# Edits to a nanobody designed against a four helix bundle protein

The target is a four helix bundle protein from Gemmatimonadota.

Target sequence: MLPPVAPYERLAAWRLSYRLVLGVYDATDDFPKHELYGLTSQARRAAFSVVANIAEGSAKRGGPEFRRYLDVALGSITELEVALLLARDRRYLTVESWTALERLRNHAGAVLWRLYQAISRHGHQKP

Starting nanobody (VHH), numbered sequentially along the chain: EVQLVESGGGVVQPGGSLRLSCVASRIDLEIRGAAWYRQTPGNQRDWLATILYYDIIAYADSVKGRFTVSRDNAKNTVYLQMNSLRPEDTALYYCRDARGRYWGQGTLVTVSS

All structures and binding outcomes here are computed, and none has been measured.

## 1. Y54F and I56P

Relative to the starting design, Y54F with I56P is predicted to strongly disfavor complex formation. In the parent's CDR2, Tyr54 lies against target Leu22 and forms a backbone hydrogen bond with Arg19, while Ile56 covers target Ala100 and Leu104. The mutant has no reliable docking position. Proline may distort the loop, although the edits cannot be separated.

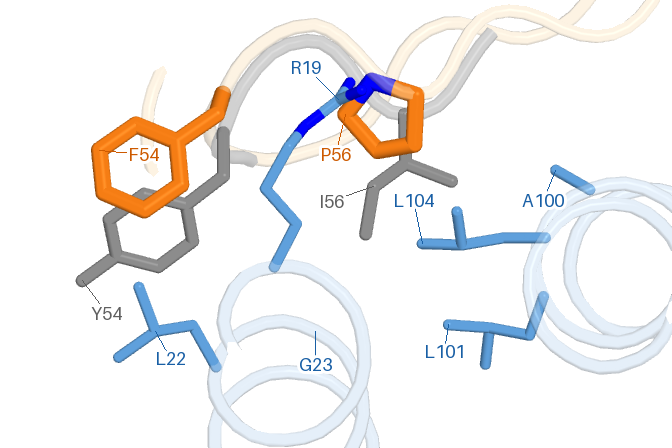
I56P and Y54F overlaid on the parent's pose near target Arg19, Leu22, Ala100 and Leu104, with old side chains gray, new ones orange and target residues blue. Here and below, any dashes link polar atoms that lie close in one sampled model; the discussion ignores those that don't recur across predictions.

## 2. Y54W and I56E

The expected effect of Y54W with I56E on affinity is highly detrimental. Again, no convincing complex emerges. Tryptophan may crowd the site beside target Leu22, and glutamate would bring a charge to the nonpolar patch that the binder's Ile56 covers. Either could be responsible.

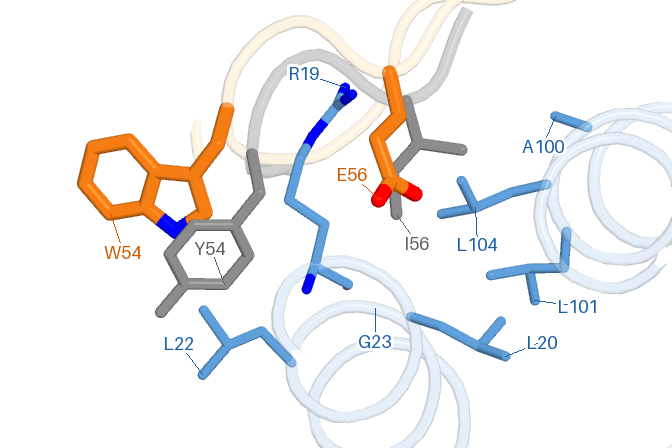
Y54W and I56E overlaid on the parent's pose near target Arg19, Leu22, Ala100 and Leu104.

## 3. R32K and A98S

R32K with A98S gives a predicted affinity gain, and this mutant becomes the parent. In CDR1, Lys32 keeps arginine's salt bridge to target Asp30. In CDR3, Ser98 keeps alanine's backbone hydrogen bonds to target Thr94 and Ser97. These unchanged contacts do not explain the gain.

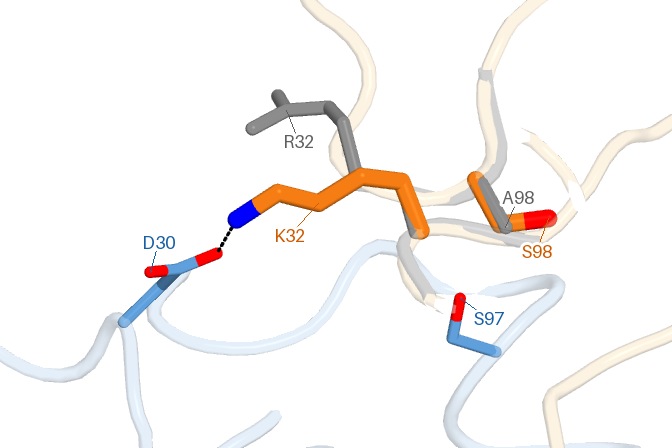
A98S and R32K with target Asp30 and Ser97.

## 4. Y53E and R101K

Relative to the parent, Y53E with R101K seems to leave modelled complex formation unaffected, and neither edit is kept. Like the tyrosine it replaces, Glu53 in CDR2 rests against target Asp26, but it brings two negative charges together with no evident net penalty. Binder position 101, in CDR3, makes no lasting target contact as either residue.

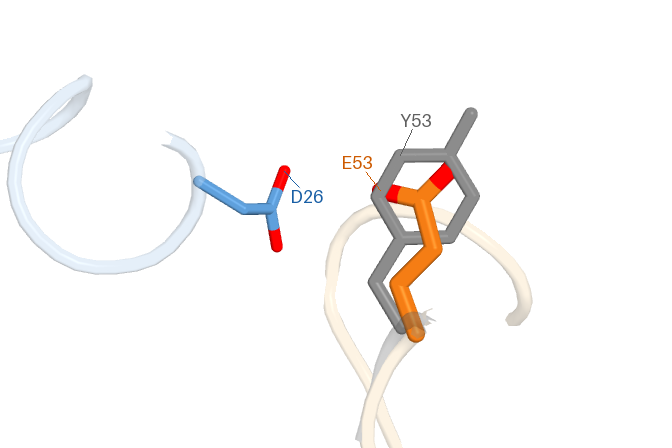
Y53E with target Asp26.

## 5. Y54F and R99A

The computed effect of Y54F with R99A on affinity is severely detrimental, and the mutant cannot be placed reliably on the target. The parent's Arg99, in CDR3, forms salt bridges with target Asp26 and Asp30 and hydrogen-bonds to the Asp26 backbone. Alanine's methyl group can do none of this. That loss plausibly outweighs removing the binder's Tyr54 hydroxyl, though neither edit is tested alone.

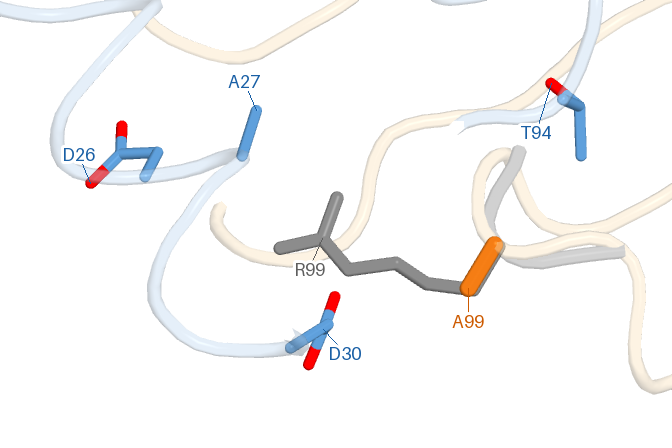
R99A with target Asp26, Ala27, Asp30 and Thr94.

## 6. Y53R

Y53R registers as a predicted affinity gain and is carried forward. Where tyrosine only lay against target Asp26, arginine forms a salt bridge. The binder's Tyr54 also gains packing with target Gly23 and Asp26, and its Ile56 with target Leu101. The complementary charge appears to seat CDR2 more closely on the helices.

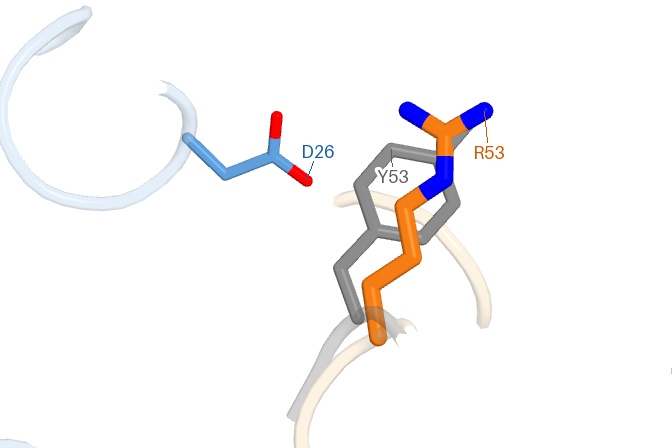
Y53R with target Asp26.

## 7. L29Y and I57L

Relative to the parent, L29Y with I57L is predicted to favor complex formation, and both edits are kept. Binder position 29, in CDR1, has no persistent target contact before or after. In CDR2, Ile57 only grazed target Ala100, whereas Leu57 forms a backbone hydrogen bond with target Arg103.

Elsewhere, the binder's Tyr59 loses its backbone bond to that arginine, framework Trp47 leaves target Thr99, and Lys32 switches from target Asp30 to Asp29. With contacts both gained and lost, neither edit can take the credit.

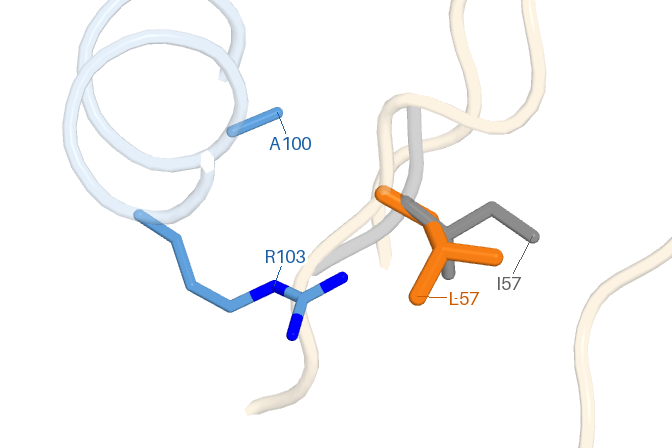
I57L with target Ala100 and Arg103.

## 8. Y54S and L57W

The expected effect of Y54S with L57W on affinity is strongly detrimental. The binder's Trp57 keeps the backbone bond to target Arg103 and adds packing there, and Leu52 reaches target Ser97. Ser54, however, loses tyrosine's stable contacts with target Arg19, Leu22, Gly23 and Asp26. Removing the ring that covers this helix is the likelier cause.

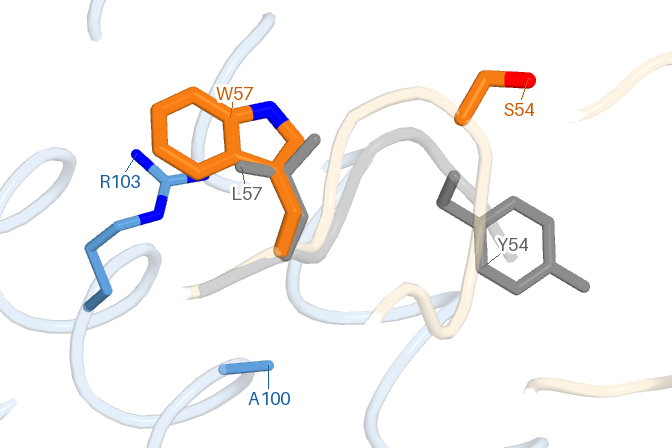
Y54S and L57W, with the parent overlaid on the new pose, near target Ala100 and Arg103.

## 9. L57I and S98G

L57I with S98G is predicted to make little difference to affinity, so the parent stays. The binder's Ile57 retains the backbone bond to target Arg103, suggesting that it does not require leucine. Ser98 by now only brushes target Thr94 and Ser97, so glycine has little to lose. Binder Ala35 gains packing with target Glu96, without evident benefit.

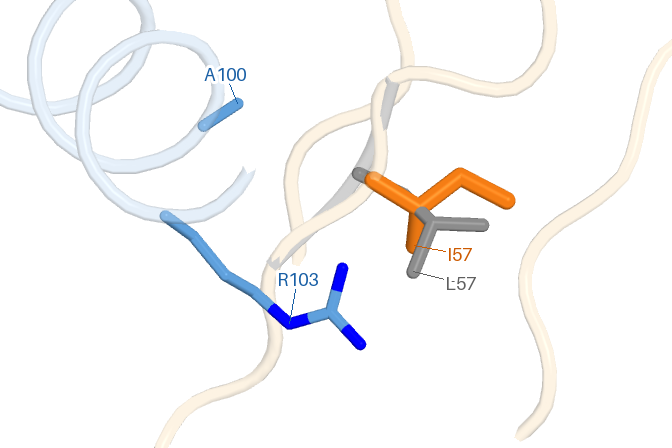
L57I with target Ala100 and Arg103.

## 10. R99K

Relative to the parent, R99K seems to leave predicted complex formation unchanged and is not kept. In this parent, Arg99 simply packs against target Asp30. Lysine retains that packing and adds a salt bridge to Asp30 and a hydrogen bond to the target's Ala27 backbone. Either long, positive side chain appears to suit this acidic surface.

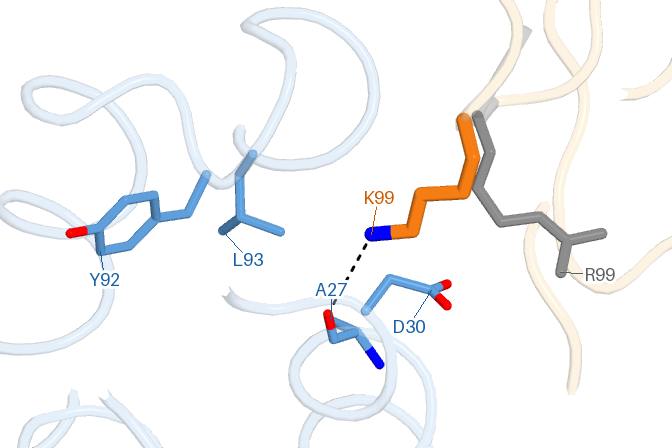
R99K with target Ala27, Asp30, Tyr92 and Leu93.

## 11. Y54F and L57I

No appreciable effect on affinity is expected from Y54F with L57I, and the parent is retained. The binder's Phe54 reproduces tyrosine's packing and its backbone bond to target Arg19, while Ile57 still bonds to target Arg103. The hydroxyl thus looks dispensable here, which points toward I56P and R99A as the damaging edits in mutants 1 and 5, although their parents differed.

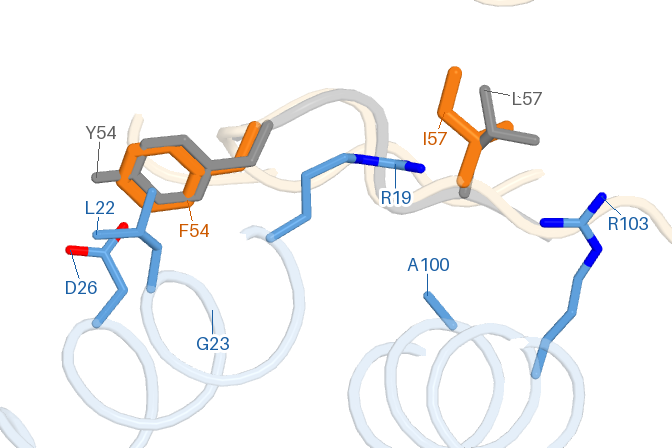
Y54F and L57I with target Arg19, Leu22, Gly23, Asp26, Ala100 and Arg103.

## 12. K32R and L57I

K32R with L57I is predicted to be roughly neutral for affinity and is not adopted. The binder's Lys32 pairs with target Asp29, whereas arginine forms salt bridges with Asp26, Asp29 and Asp30 and hydrogen-bonds to the Asp26 backbone. Binder Ile57 again holds target Arg103. The extra bridges may add little because water competes for exposed charges.

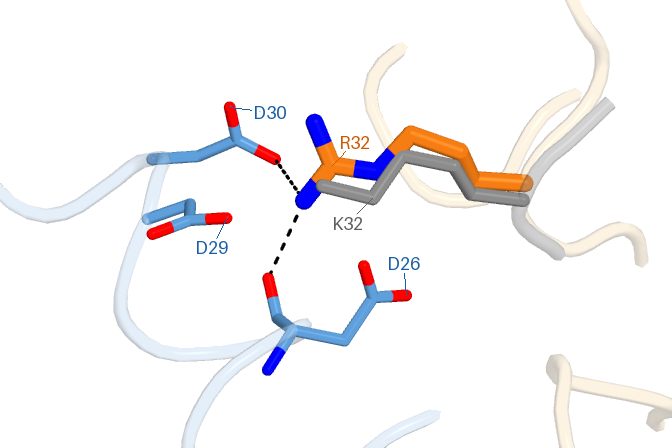
K32R with target Asp26, Asp29 and Asp30.

## 13. L52M and L57P

Relative to the parent, L52M with L57P is predicted to greatly disfavor complex formation. In CDR2, Met52 keeps leucine's packing with target Ala100 and Leu101 and adds Ser97. Pro57 loses the backbone bond to target Arg103 and only skims Ala100.

The binder's Tyr59 regains its bond to Arg103, but Tyr54 and Asp55 lose their backbone bonds to target Arg19, and Tyr54 leaves Gly23. Proline's constrained backbone may reshape the loop, though methionine could contribute.

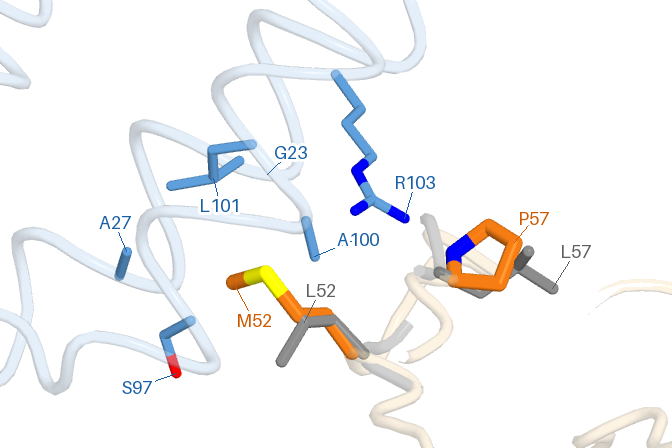
L52M and L57P with target Gly23, Ser97, Ala100, Leu101 and Arg103.

## 14. A58D and S98D

The modelled effect of A58D with S98D on affinity is highly detrimental. In CDR2, Ala58 sits against target Thr99 and Ala100. Aspartate keeps the Ala100 contact and forms a salt bridge with target Arg103, while binder Asp98 hydrogen-bonds to target Ser97. However, binder Leu57 loses its Arg103 bond, and Thr50 leaves target Glu96. The new bonds may not repay the cost of partly burying carboxylates against a largely acidic face.

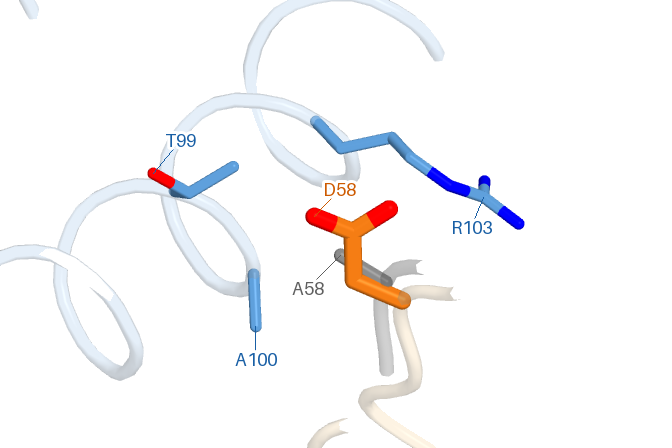
A58D with target Thr99, Ala100 and Arg103.

## 15. K32Y

K32Y gives a predicted affinity loss and is not kept. Tyrosine packs against target Asp26 but gives up lysine's salt bridge to Asp29. New hydrogen bonds from binder Tyr54 and Arg99 to Asp26 apparently do not compensate. Since lysine and arginine perform similarly here, positive charge is probably what matters.

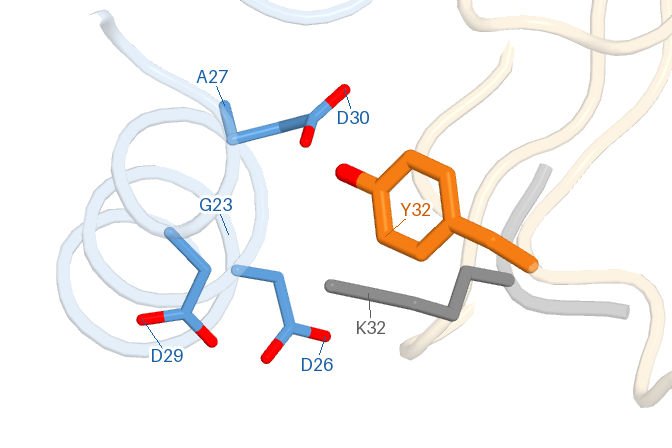
K32Y with target Asp26, Asp29 and Asp30.

## 16. I56L

Relative to the parent, I56L is predicted to disfavor complex formation and is dropped. Leucine touches the same target residues as isoleucine: Ala100, Leu101 and Leu104. Binder Ala35 gains contact with target Glu96, but Leu52 loses target Leu101. Isoleucine's branching near the backbone may fit this patch better and support the neighboring packing.

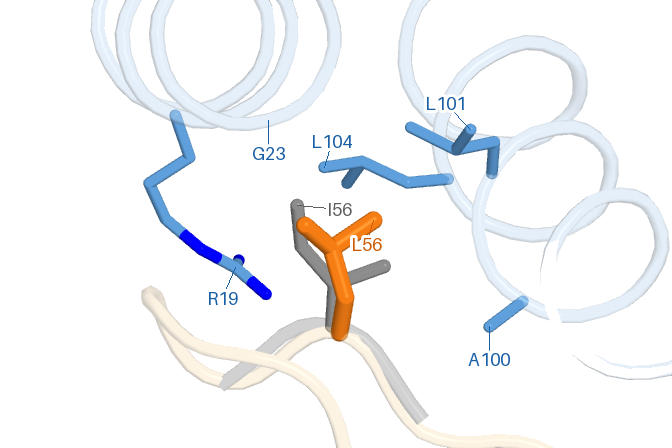
I56L with target Ala100, Leu101 and Leu104.

## What the predictions favor

The best design overall is mutant 7, carrying L29Y, R32K, Y53R, I57L and A98S. It is predicted to bind far better than the starting design, with a confidently modelled interface.

Final sequence: EVQLVESGGGVVQPGGSLRLSCVASRIDYEIKGAAWYRQTPGNQRDWLATILRYDILAYADSVKGRFTVSRDNAKNTVYLQMNSLRPEDTALYYCRDSRGRYWGQGTLVTVSS

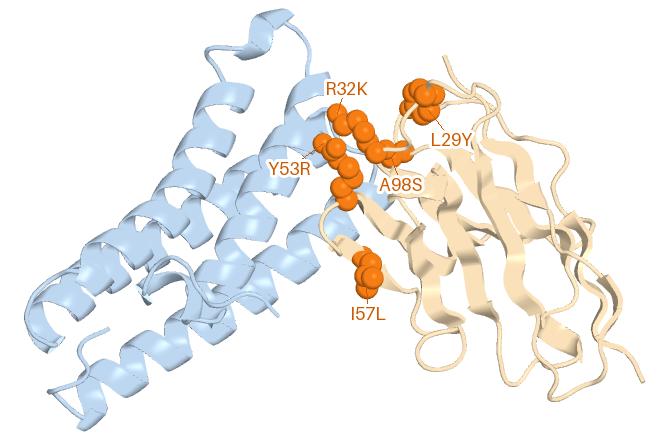
The final complex, with the target pale blue, the binder pale orange and side chains that differ from the start as orange spheres.

The predictions favor positive side chains facing target Asp26, Asp29 and Asp30: arginine at binder position 53, and lysine or arginine at 32 and 99. Additional salt bridges from these positions do not necessarily help.

CDR2 carries most of the packing. Tyrosine or phenylalanine at 54 covers target Leu22 and Gly23, while Leu52, Ile56 and the small Ala58 fit the surface around target Ala100. The loop's backbone holds target Arg19 through positions 54 and 55, and Arg103 through 57, where leucine or isoleucine serves. The binder's Tyr37, Trp47 and Thr50 meet target Glu96, but were not varied.

The predictions argue against tyrosine at binder position 32 and even the conservative leucine at 56. On the weaker evidence of paired edits, they also disfavor proline at 56 or 57, serine or tryptophan at 54, alanine at 99, and acidic residues at 56, 58 or 98.